# Side-chain swaps in a nanobody against a ParE-like toxin

The target was a ParE-like toxin domain-containing protein from Enterobacterales, possibly just one domain of it.

Target sequence: MLIVTSHANENVINRSFSMLSEYYDGKKVYQVIKPKHYLSIHVSLRWRLLSKDKGHRWVLMTHERYNKQIKF

Starting nanobody (VHH): EVQLVESGGGLVQPGGSLRLSCAASGFSFNVLEEGWFRQAPGQEREFVAAISWSDGTTDYSDSAEGRFTISRDNAKNTVYLQMNSLKPEDTGVYFCARGERGYDGAPHDVWGQGTQVTVSS

Here is the predicted structure of the unmutated complex.
Amino acid sequence: MLIVTSHANENVINRSFSMLSEYYDGKKVYQVIKPKHYLSIHVSLRWRLLSKDKGHRWVLMTHERYNKQIKF
Amino acid sequence: EVQLVESGGGLVQPGGSLRLSCAASGFSFNVLEEGWFRQAPGQEREFVAAISWSDGTTDYSDSAEGRFTISRDNAKNTVYLQMNSLKPEDTGVYFCARGERGYDGAPHDVWGQGTQVTVSS
């Protein structure tokens, strides 16, 4: 499930779906963010997908919001 | 591995302009985009601008929109950031970045060393 919390254009949303399709296909397109073991997908330099529940929900956010979210 | 080298930073008065350059050398398997981040002392690195490798589509932060322009010269393997109407809050170290995929398909960023921009009276 993809959740968009910031204004993202259609191109970014389409890239996000493409990256999530690769994830569900079993490709290692993600990183594990310690110590909390969040999953992170680099969509672009500005945009990240973050999952705090081991890949069930993915939140699309900017790099700035992502940096705050991974801290807590 | 690709190496990114920034240049063009300096001291400028408010309202002034600078053009930053980022020259890339070495090998990249699959380049997705190139861009700029900046970091003021005591703050986290923040996104400024990016340009897509495949179609040249640009993306700008709210603070950069309307004042900064990113462009790429493929013949020189160089990305530029034209910064106009500079403000003291634009002060910081500007880092060139490249988003790419490795041979395994995993996306990651490559960073330059940074160039200092100081906007002060």

The site took in the target's H42 to R48 stretch, its K28 to Q31 segment, and helical residues including R15, M19, E22 and H63. Numbering is sequential along each chain, not by an antibody scheme. All structures and binding effects here were computed, not measured. Each mutant was built on the best design so far, the incumbent, and compared with it.

## A106L/D109I

In a word, the prediction for A106L/D109I was better. In CDR3, A106 had grazed target K28, whereas leucine rested on target V29. Position 109 traded a salt bridge with target R48 for packing against target H42 and L45. Burying more nonpolar surface probably helped, and this became the incumbent.

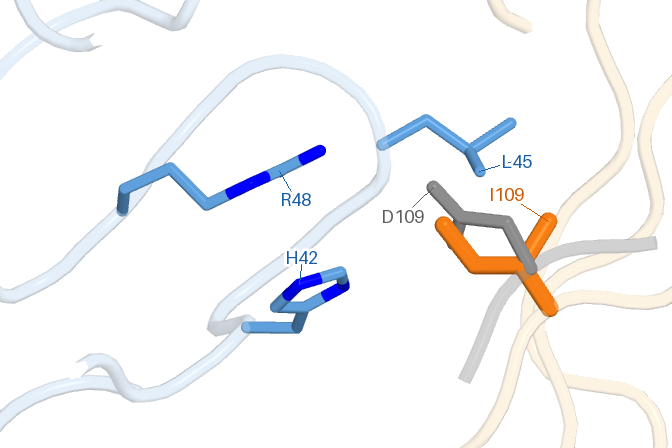
D109I, with the old side chain gray, the new one orange, and target H42, L45 and R48 blue. The close-ups each come from a single predicted structure, whose polar contacts are dashed; the discussion ignores those that don't recur across predictions.

## E33S/I109D

In silico, the affinity of E33S/I109D fell far below the incumbent's. Binder E33 had lain against target S44 and L45 and hydrogen-bonded to the L45 backbone, while I109 had also covered L45. No reliable pose emerged, so I could only suspect that losing those contacts mattered.

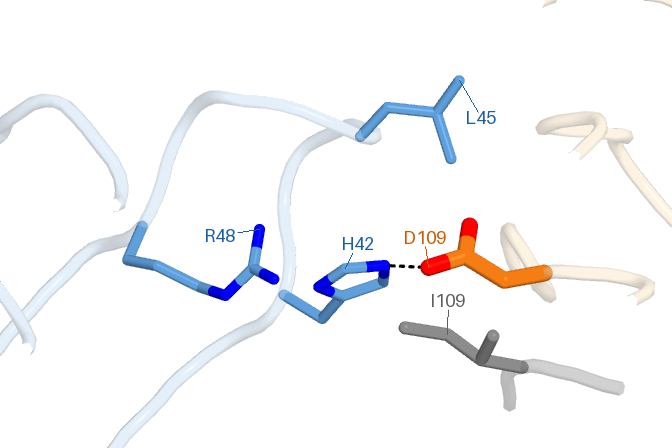
I109D beside target H42, L45 and R48.

## G99I/R101L

Adding G99I/R101L was predicted to weaken binding. Isoleucine packed against target S44 and L45, where glycine had only brushed L45. However, L101 could not keep arginine's salt bridge to target E22, and binder P107 left target V29. Those losses may have outweighed the new packing.

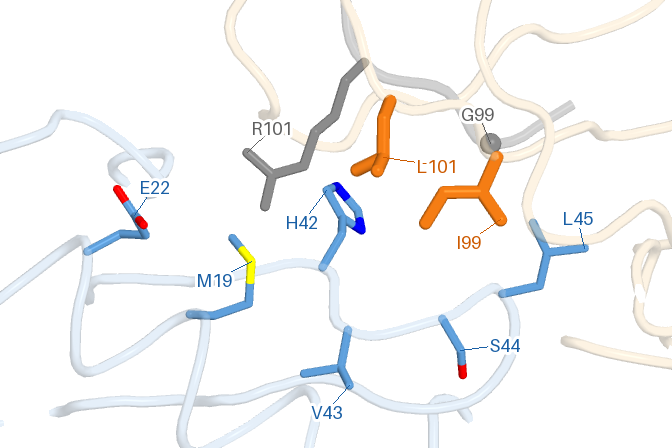
G99I/R101L near target E22, S44 and L45.

## R101K/I109T

The computed verdict on R101K/I109T was worse. Lysine kept the charge but lost the bridge to target E22, perhaps for lack of arginine's reach. The smaller, more polar threonine only skimmed target H42 and L45. Either swap could have been responsible.

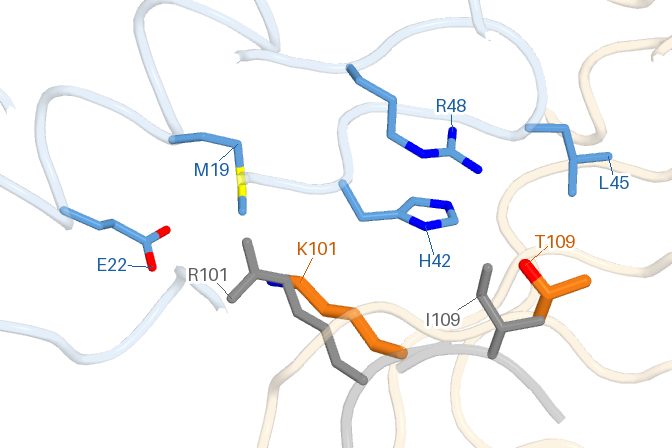
R101K/I109T near target E22, H42 and L45.

## T57S/D104N

The modelled affinity of T57S/D104N was on par with the incumbent's. Neither position held a steady target contact before or after, though binder D59 lost a hydrogen bond to target W47. The swaps were not kept.

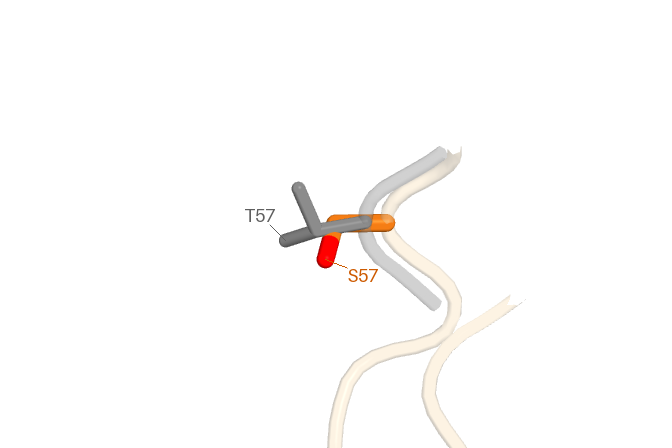
T57S, with no target residue close enough to draw.

## D59Q/A97Y

Introducing D59Q/A97Y was expected to make binding much weaker. Binder D59 had bridged to target R46 and hydrogen-bonded to target W47. The nanobody now sat differently, with Q59 grazing target I3, H56 and R57. A97 had brushed target L45, but tyrosine found no steady partner and may have been too bulky for the old pose.

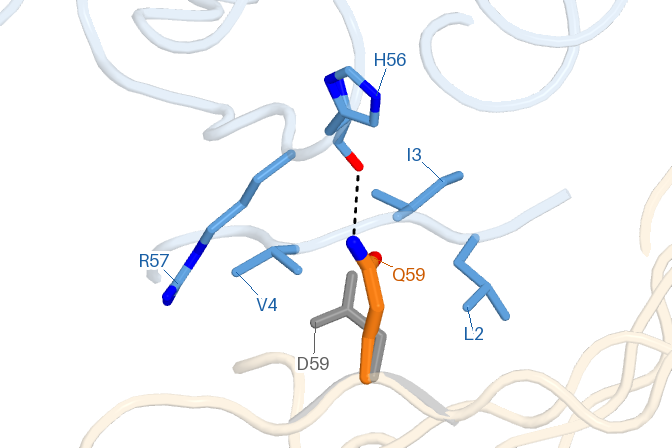
D59Q near target I3, H56 and R57, with the old binder laid onto the new pose.

## S54K/G99L

My one-word summary of the S54K/G99L prediction was better. Unlike glycine, L99 nestled against target H42, S44 and L45, while position 54 remained without a steady contact. Among other shifts, binder E33 gained a salt bridge to target R15, and L106 reached target Y30. Filling the space at 99 seemed the likelier cause, though it was never isolated. Both swaps were carried forward.

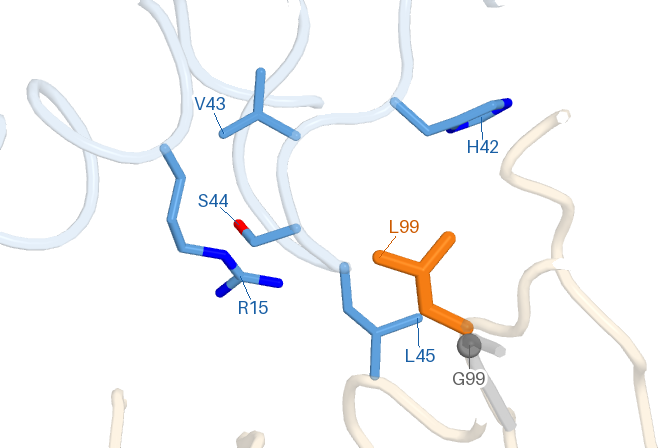
G99L beside target H42, S44 and L45.

## D59G/P107M

Computed affinity dropped sharply with D59G/P107M. Glycine gave up the salt bridge to target R46. Methionine kept proline's contact with target M19 but exchanged target V29 for H42, which binder L99 and I109 both stopped packing against. The missing charge and crowding around H42 were both plausible causes.

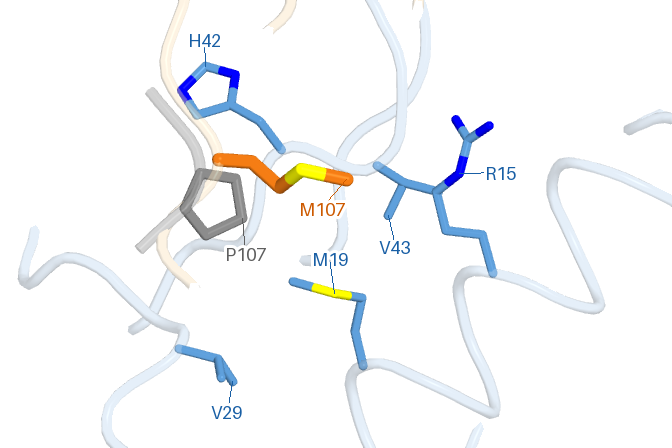
P107M near target M19, V29 and H42.

## L32D/A50Y

Adding L32D/A50Y was predicted to loosen binding greatly. Position 32 only grazed target R15 either way, and tyrosine extended alanine's packing on target L45 to R46. The contacts did not explain this result.

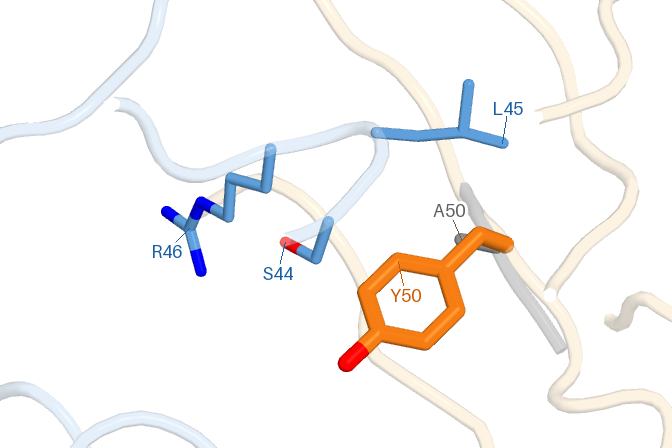
A50Y beside target S44, L45 and R46.

## E33F/I109A

Put briefly, E33F/I109A was predicted to be far worse. Phenylalanine lay against target R15, S44 and L45 but could form neither glutamate's salt bridge nor its hydrogen bond. Alanine lost isoleucine's hold on target H42 and L45, presumably being too short. Binder R101 also parted from target E22.

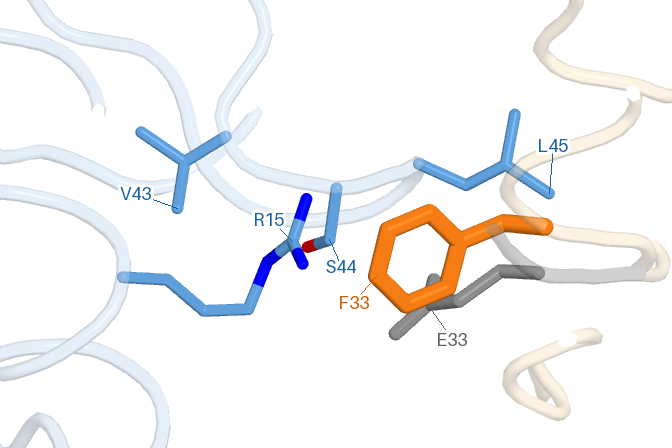
E33F near target R15, S44 and L45.

## E33S/I109D with K54 and L99 present

In silico, E33S/I109D fell far short of this incumbent too. Serine hardly reached target L45 and lost glutamate's polar contacts. D109 recovered the salt bridge to target R48 in place of packing on H42 and L45, which apparently could not offset the combined losses.

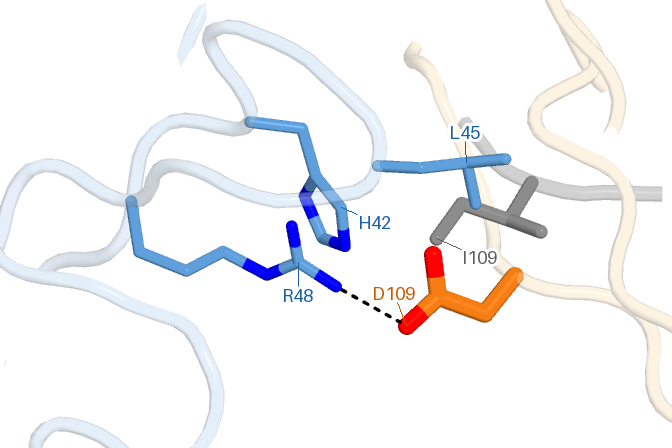
I109D with target H42, L45 and R48.

## E33A/P107L

Swapping in E33A/P107L was expected to weaken binding severely. Alanine removed the carboxylate that had engaged target R15 and the L45 backbone, and leucine replaced a rigid proline seated on target M19 and V29. The pose was too uncertain to read new contacts from.

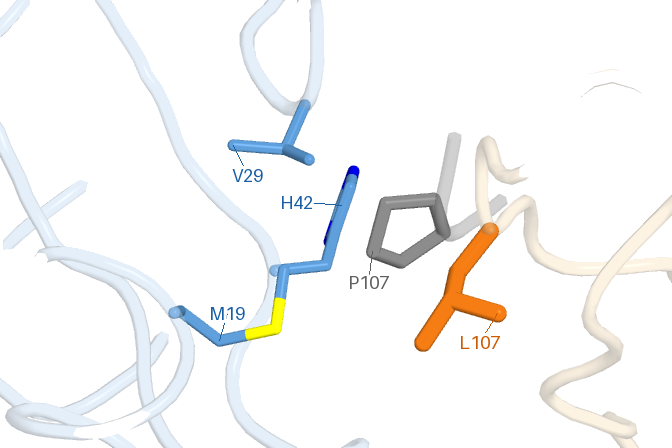
P107L laid onto the earlier design's pose, near target M19, V29 and H42.

## D59N/I109L

The word for the D59N/I109L prediction was worse. Uncharged asparagine only brushed target R46, which aspartate had bridged. Leucine kept target H42 but lost L45, and binder E33 slipped off target R15 and S44. Charge at 59, branching at 109, or both seemed to matter.

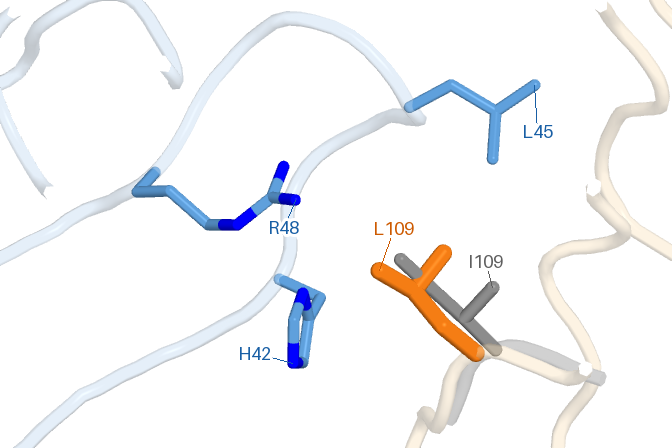
I109L beside target H42, L45 and R48.

## P107Q/H108L

Modelled affinity improved with P107Q/H108L, which became the incumbent. Glutamine kept target M19, let go of V29, and hydrogen-bonded to the backbone of target H42 and V43, while its own backbone also bonded to H42. L108 packed against target Q31, where histidine had had no steady partner. The amide probably suited exposed backbone groups, though either swap could have driven the gain.

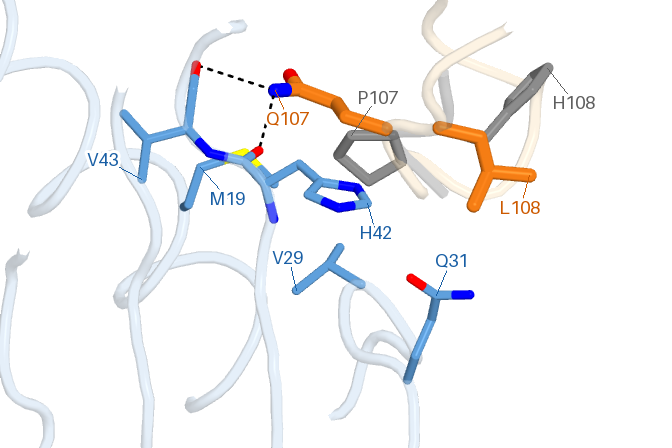
P107Q/H108L among target M19, Q31, H42 and V43.

## E33V/Q107M

Adding E33V/Q107M was predicted to make binding far weaker. Both original side chains had hydrogen-bonded to target backbone, E33 at L45 and Q107 at H42 and V43. Nonpolar replacements presumably forfeited those bonds, but there was no trustworthy pose to check.

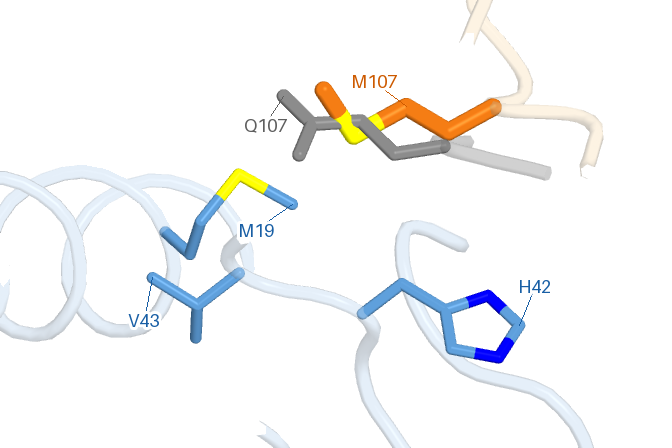
Q107M laid onto the earlier design's pose, near target M19, H42 and V43.

## E33Q/E34A

In a word, the computed effect of E33Q/E34A was neutral, so the incumbent stayed. Glutamine lost the bridge to target R15 but kept the packing on target S44 and L45 and the bond to the L45 backbone. Position 34 only grazed L45 either way. This suggested that hydrogen bonding at 33 mattered more than charge, unless E34A masked a cost.

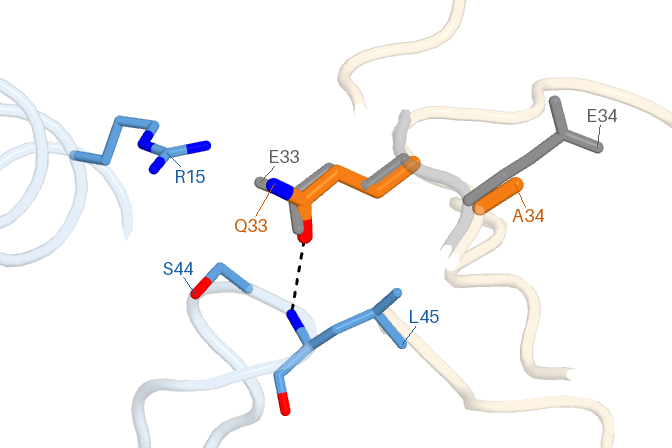
E33Q/E34A near target R15, S44 and L45.

## What this target wanted from a binder

The best design carried S54K/G99L/A106L/P107Q/H108L/D109I. It was predicted to bind far better than the start, with a confidently modelled interface.

Final sequence: EVQLVESGGGLVQPGGSLRLSCAASGFSFNVLEEGWFRQAPGQEREFVAAISWKDGTTDYSDSAEGRFTISRDNAKNTVYLQMNSLKPEDTGVYFCARLERGYDGLQLIVWGQGTQVTVSS

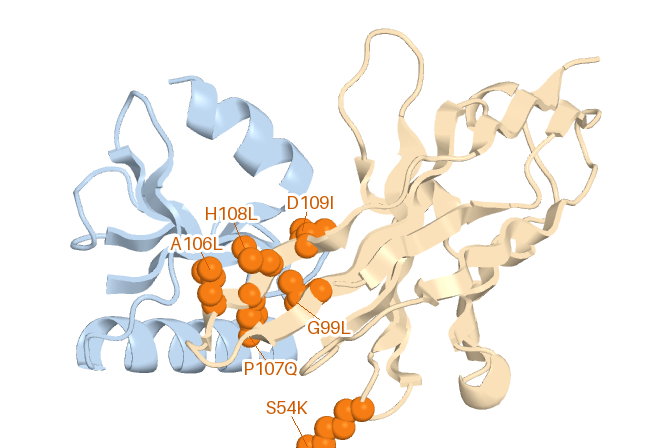
The final complex, target pale blue and binder pale orange, with side chains that differ from the start as orange spheres.

Because swaps came in pairs, single-position preferences remained inferences. The predictions favored nonpolar CDR3 side chains: L99 and I109 around target L45, L106 on target V29 and Y30, and L108 on target Q31. They also favored side chains able to hydrogen-bond to target backbone, namely glutamate or glutamine at 33 and glutamine at 107. Binder D59 and R101 supplied the matching charges for target R46 and E22. The framework contributed too, with F37 on target L45 and H63, F47 and Y60 at target R46, and E44 bridging to target K71.

The predictions disfavored mutants that removed the acid at 59, replaced the arginine at 101 or the isoleucine at 109, or put small or nonpolar residues at 33. Methionine or leucine at 107 and tyrosine at 50 or 97 also appeared only in mutants with much weaker predicted binding.